User: The target is a WGR domain-containing protein from Oxalobacteraceae.

Target sequence: MIDPTDSVTRFIPHPVRLDFVSATRTYSIALDRDLFDQWTVTRSWARKENNLRGKRITHVDSFEAGMAMVQAIARVREKRGYQPA

Starting nanobody, numbered sequentially: EVQLVESGGGVVQPGRSLRLSCAASGFTFFFNFSHWVRQAPGKGLEWIGNIFSKSYTNYNPSLKSLVTISRDDSTNTLYLQMNSLRAEDTAIYYCAKSTRFPGFEISVSDLEYWGKGTLVTVSS

Structure prediction before any mutation:
């Protein structure tokens, strides 16, 4: 029985991306499925000055776990002075 | 302290469009979930949609074709664009926040912080 004051809506998870910028670097976090249909968090960065870049891929057990990781990483980036891109 | 302030409500004629704003302070929208909810006179709360990032938005399927949620992270402001307004869209419109991923079943009772609302009246 649905409470008329409590709207319930279901979703299928879909990919997430956050982009950041600082004075010297770009940084992105993505949550998406890989070719084996497994959720992964990908962190990517590049230095603006000389185009040095890096990537780190982390497999996660679920979309929920991936989202928690994305938010945790984003909080660290904010504390280090990154701004939304 | 977390504050959410809605604006942009008022009286609008049927068939017109209206954009509502929600200014946030005490937190950043950028990596948090923000939501729009409305309550028509004599009715319950109806979740409209949410946004986590520019690439991650979700909508109530019954309203998906009528509304667009966006956000300006540089001004920490959430927007609700409503098109082709009808009398049944008359409601108090609220913005709300949740910090953790709210799951795949959105319940308005789980939203943590709410603004005071802005009234939209669709009338000739």
């Amino acid at each position: 029985m649905i409470d008329p004051t409590d709207s319930v809506t279901r979703f299928i998870p879909h990919p997430v991306r956050l982009d950041f910028v600082s004075a010297t670097r770009t940084y992105s976090i993505a949550l998406d499925r890989d070719l084996f249909d497994q959720w992964t968090v990908t962190r990517s960065w590049a230095r603006k000055e000389n185009n040095l870049r890096g990537k780190r891929i982390t497999h996660v057990d679920s979309f929920e776990a991936g989202m928690a990781m994305v938010q945790a990483i984003a909080r660290v980036r904010e504390k280090r002075g990154y701004q939304p891109a | 302290e977390v504050q959410l302030v809605e604006s942009g409500g008022g009286v609008v004629q049927p068939g017109r469009s209206l954009r509502l704003s929600c200014a946030a302070s005490g937190f950043t929208f950028f990596f948090n979930f923000s939501h729009w909810v409305r309550q028509a006179p004599g009715k319950g709360l109806e979740w409209i949609g949410n946004i986590f990032s520019k690439s991650y938005t979700n909508y109530n399927p019954s309203l998906k074709s009528l509304v667009t949620i966006s956000r300006d992270d540089s001004t920490n402001t959430l927007y609700l664009q409503m098109n082709s307004l009808r009398a049944e869209d008359t409601a108090i419109y609220y913005c709300a926040k949740s910090t953790r991923f709210p799951g795949f079943e959105i319940s308005v009772s789980d939203l943590e912080y709410w603004g005071k609302g802005t009234l939209v009246t669709v009338s000739s």

Advisor: All structures and binding outcomes here are computed predictions, not assay results.

User: What does the binder edit S55->R do?

Advisor: It is predicted to be deleterious. In CDR2, serine hydrogen-bonds to the backbone of target R17. Arginine trades that for a salt bridge with target D19 but sits near R17's like charge, and binder S53 also loses its bond to R17. These costs probably outweigh the bridge.

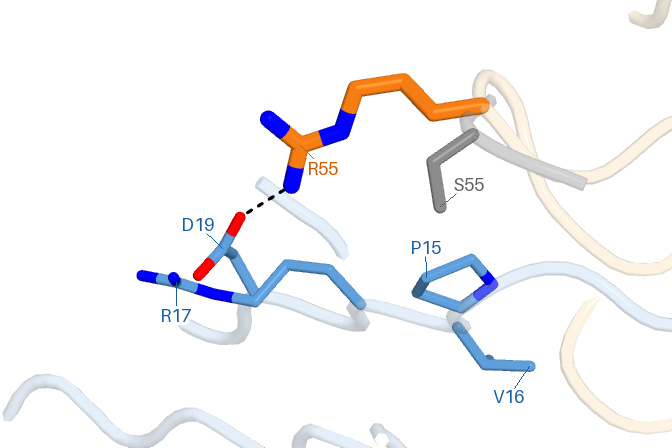
S55->R near target R17 and D19, with the old side chain gray, the new one orange and target residues blue. Each close-up shows one of several predicted models, with close polar atoms joined by dashes; the text follows the consensus of the predictions, so the two can differ.

User: And T57->S?

Advisor: This mutant is predicted to be neutral, so the starting design remains the current lead. A backbone hydrogen bond to target H14 disappears, apparently at little cost.

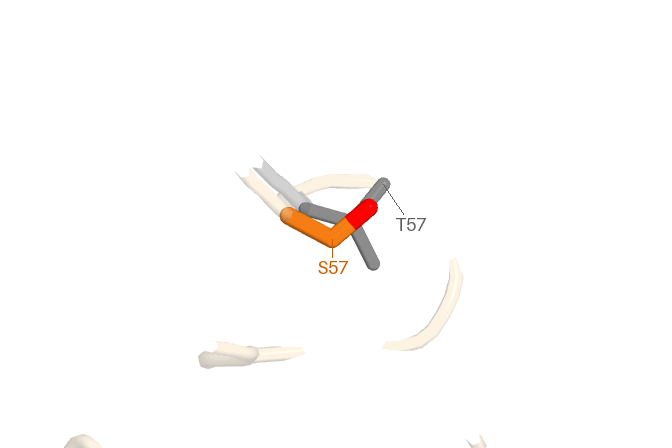
T57->S, with no target residue close enough to draw.

User: What about S53->G with E105->T?

Advisor: The pair comes out ahead in the prediction and becomes the current lead. Glycine gives up a hydrogen bond to target R17, while threonine, in CDR3, loses packing against target V8 and R10 and the R10 salt bridge. Elsewhere, some contacts go, and others form with target P15, T9 and Q71. The contacts don't clearly explain the gain, and neither edit can be credited alone.

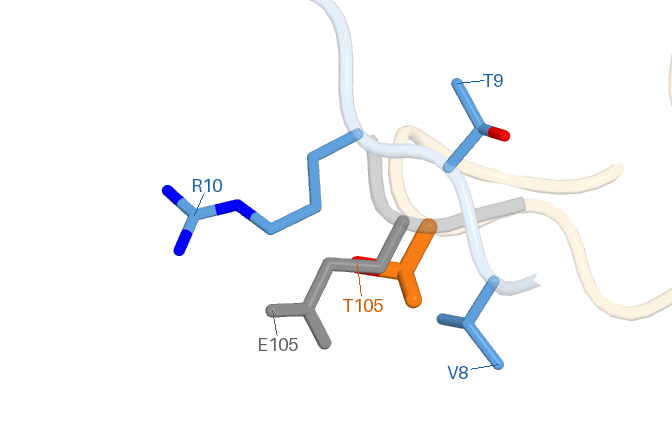
E105->T beside target V8, T9 and R10.

User: How do F52->Y and T105->G fare?

Advisor: Predicted binding is about unchanged, and neither is kept. Tyrosine holds on to target L18, M67 and Q71 but lets go of V16 and V70. Glycine, like threonine, only grazes target V8, T9 and R10.

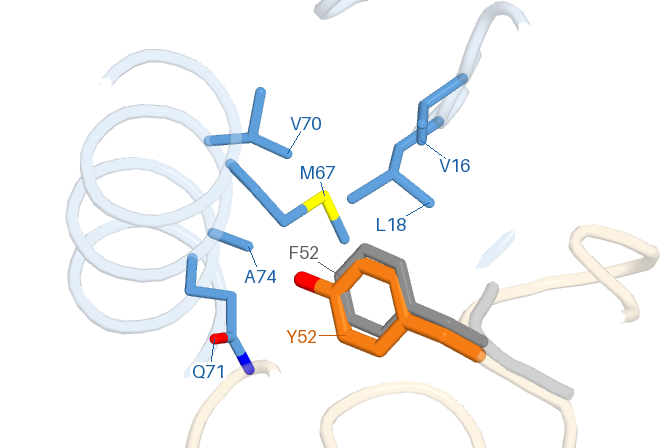
F52->Y among target V16, L18, M67, V70 and Q71.

User: N58->Q together with S107->V?

Advisor: These are expected to hurt and are dropped. Glutamine still rests against target F11 but lacks asparagine's hydrogen bond to target H14, perhaps because it is too long. Binder position 107 hardly reaches the target either way, though its effect isn't isolated.

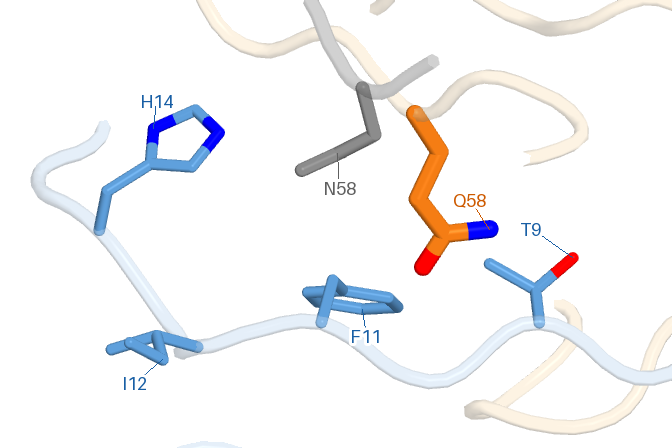
N58->Q near target F11 and H14.

User: What happens with Y56->F and R100->K?

Advisor: They are predicted to boost binding, and both join the current lead. Without its hydroxyl, the ring keeps target H14, V16, F63 and M67, losing only P15; this largely nonpolar patch may prefer phenylalanine. Lysine, like arginine, merely brushes target Q71. Binder K54 also gains backbone pairing with target R17 and a salt bridge to D19, so the source of the benefit is uncertain.

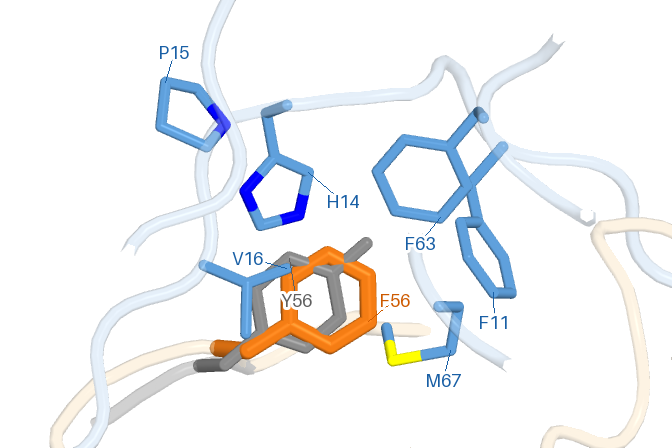
Y56->F among target H14, P15, V16, F63 and M67.

User: And F104->L?

Advisor: It comes out level in the prediction and isn't adopted. Leucine loses contact with target E64 but preserves the backbone bond to F11 and packing against F11, P13 and F63, suggesting that an aromatic ring is optional here.

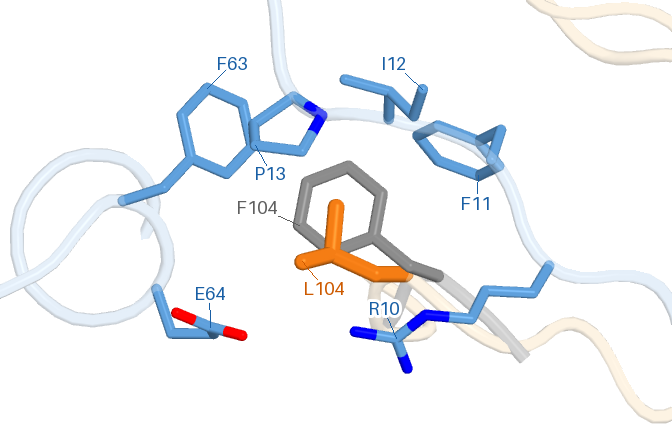
F104->L beside target F11, P13, F63 and E64.

User: What does K54->S do?

Advisor: It is expected to help, making this mutant the current lead. Serine keeps the backbone pairing with target R17, packs against L18 instead of R17, and replaces the D19 salt bridge with a hydrogen bond to D19's backbone. Binder S55 gains hydrogen bonds to target R17 too. A small polar residue probably lets CDR2 settle along this strand.

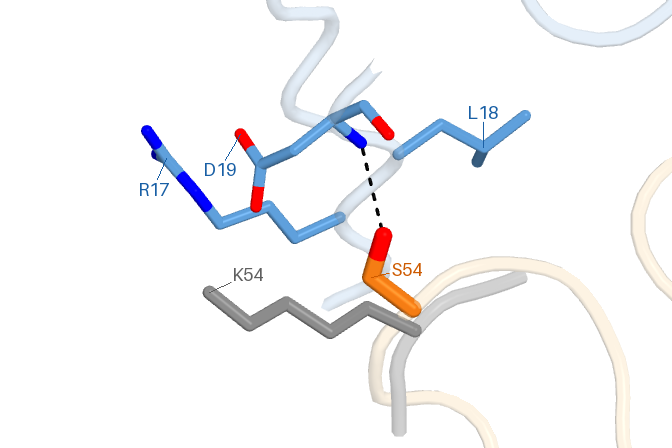
K54->S beside target R17, L18 and D19.

User: How about F52->Y alone?

Advisor: The edit is predicted to be neutral, so phenylalanine stays. Tyrosine retains target V16, L18, M67 and Q71 but loses V70, and its hydroxyl seems to add nothing.

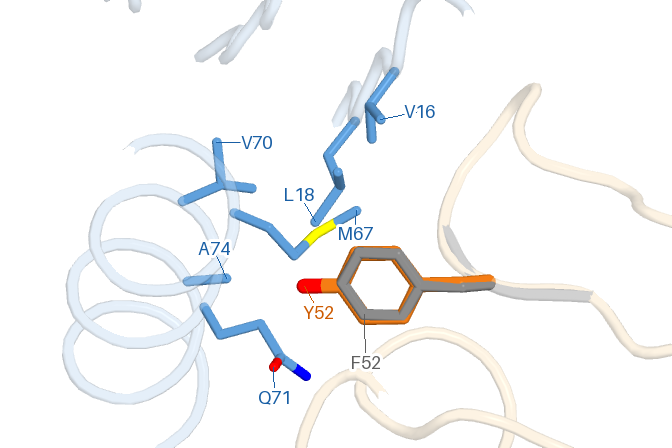
F52->Y among target V16, L18, M67, V70 and Q71.

User: F30->N with F104->T?

Advisor: This mutant falls behind in the prediction. In CDR1, asparagine abandons the hydrophobic target residues L18, F20 and P84 for a hydrogen bond to E78. Threonine keeps most of phenylalanine's contacts, except target I12, while binder S54 loses its hold on the strand. Lost hydrophobic packing is a plausible cause, but either edit could contribute.

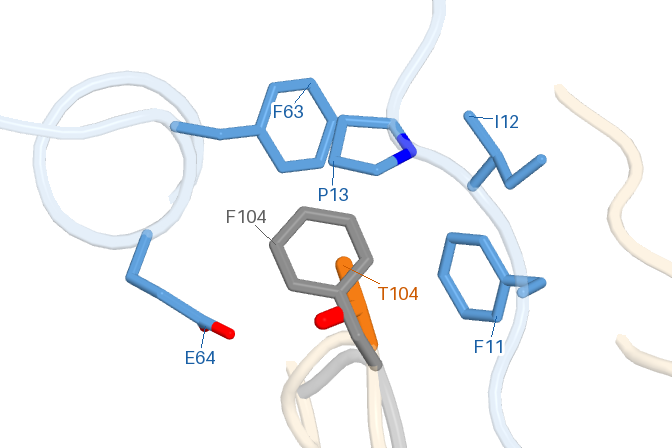
F104->T near target F11, I12, P13 and F63.

User: And F30->L with F56->L?

Advisor: Together they are predicted to diminish binding sharply. One original ring covers target L18, F20 and P84, the other target H14, V16, F63 and M67. Leucines may fill these patches poorly, but the mutant has no reliably modelled arrangement on the target, so contacts can't settle the cause.

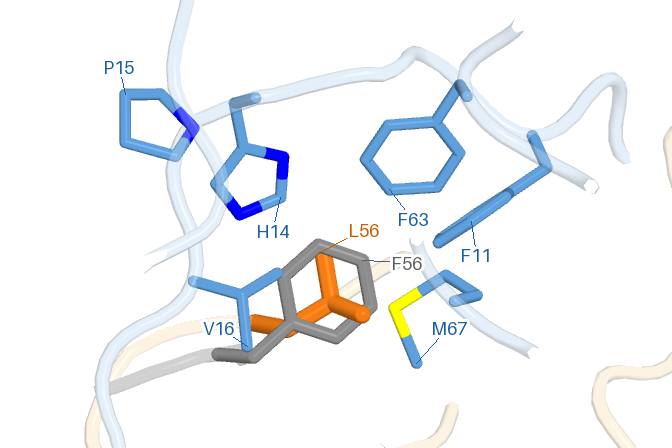
F56->L with target H14, V16, F63 and M67.

User: What about F31->Y and S55->T?

Advisor: They are expected to hurt. Tyrosine keeps target F20, A74 and E78 and adds a hydrogen bond to Y82's backbone. Threonine keeps serine's bonds to target R17 and adds packing there. The only loss is binder S54's contact with target L18, so the contacts explain little.

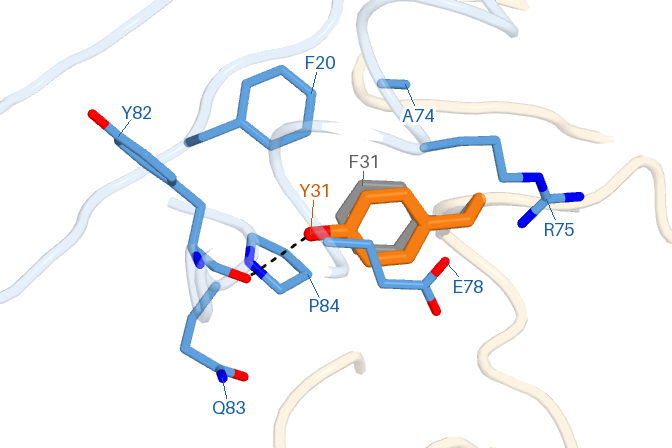
F31->Y near target F20, A74, E78 and Y82.

User: How does F31->R fare?

Advisor: It is predicted to be deleterious. Arginine forms a salt bridge with target E78 but loses F20 and approaches the positively charged R75. Repulsion and lost aromatic packing may outweigh the new pairing.

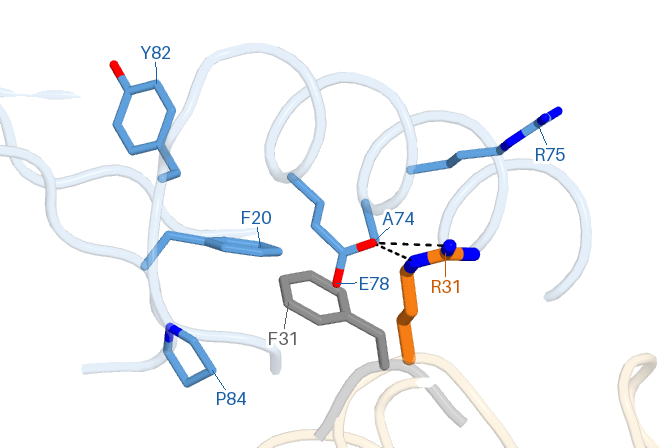
F31->R near target F20, R75 and E78.

User: G53->Y plus T105->A?

Advisor: This mutant comes out far behind in the prediction. Where glycine makes little contact, tyrosine bonds to the backbone of target D19 and covers L18, F20 and P84, the very residues binder F30 now loses. It probably displaces F30. Alanine retains threonine's contact with target R10, though its share isn't isolated.

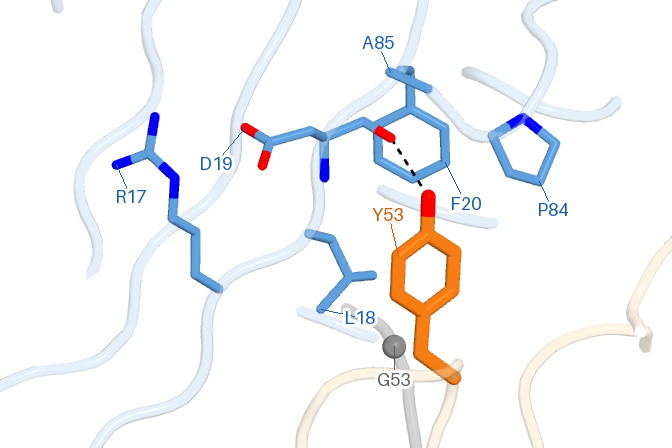
G53->Y among target L18, D19, F20 and P84.

User: And S54->I?

Advisor: It is predicted to diminish binding. Isoleucine lies against target R17, L18 and D19 and keeps the backbone pairing, but has no hydroxyl to bond with D19. Binder S55 also loses its bonds to target R17, suggesting that added packing cannot replace this network.

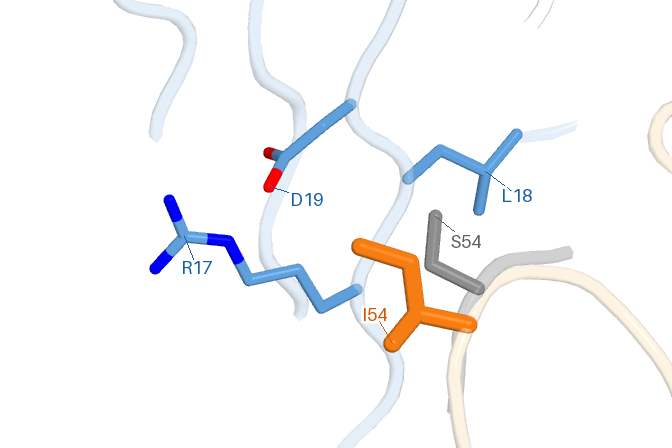
S54->I beside target R17, L18 and D19.

User: What about F31->Y with F101->V?

Advisor: The pair is expected to hurt greatly, leaving the current lead unchanged. Tyrosine keeps its packing and adds hydrogen bonds to target Q71 and Y82. Valine retains target M67 but shifts from F63 toward A68 and Q71, and binder positions 99 and 101 lose their backbone bonds to Q71. Losing the F101 ring may be costly, although neither edit appears alone.

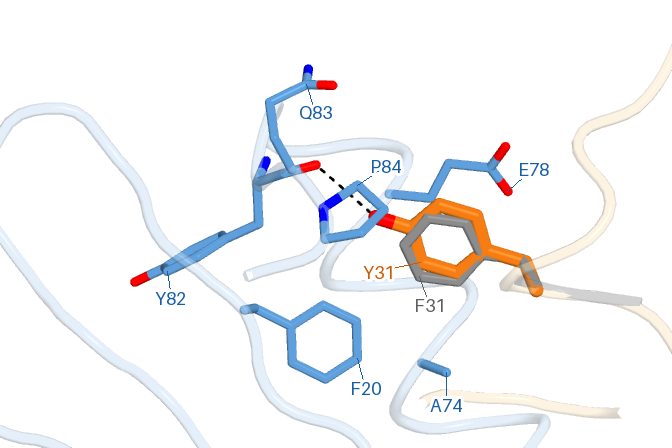
F31->Y near target F20, A74, E78 and Y82.

User: Which design is best overall?

Advisor: The mutant carrying S53->G, K54->S, Y56->F, R100->K and E105->T. It comes out far ahead of the start in the prediction, with moderate confidence in its modelled interface.

Final sequence: EVQLVESGGGVVQPGRSLRLSCAASGFTFFFNFSHWVRQAPGKGLEWIGNIFGSSFTNYNPSLKSLVTISRDDSTNTLYLQMNSLRAEDTAIYYCAKSTKFPGFTISVSDLEYWGKGTLVTVSS

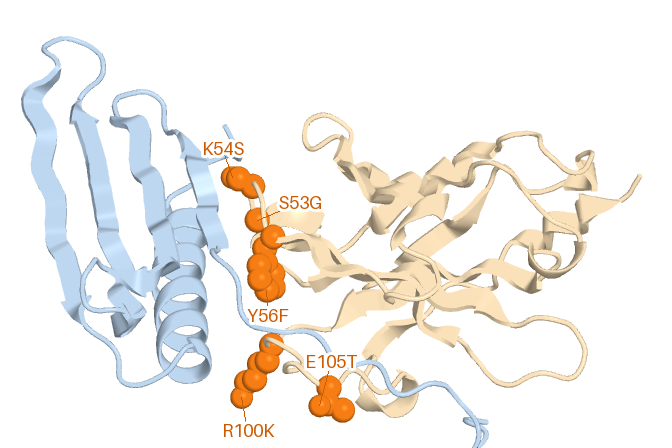
The whole final complex, with the target pale blue, the binder pale orange and side chains that differ from the start as orange spheres.

User: What does this target want from a binder?

Advisor: The predictions favor aromatic side chains over its hydrophobic patches: binder F30 on target L18, F20 and P84, binder F31 on target F20 and A74, and binder F52, F56 and F101 around target M67. Binder position 52 tolerates tyrosine, and 104 tolerates leucine against target F11, P13 and F63.

They also favor a compact CDR2, with glycine at 53, serines at 54 and 55 bonding to the backbone of the target's R17 to D19 strand, and binder N58 bonding to target H14. The salt bridges from binder positions 54 and 105 appear dispensable.

They disfavor arginine at binder positions 31 and 55, near the target's own arginines, and isoleucine at 54. On the weaker evidence of paired edits, they also argue against bulk at 53 and against replacing the rings at 30, 56 and 101 with smaller side chains.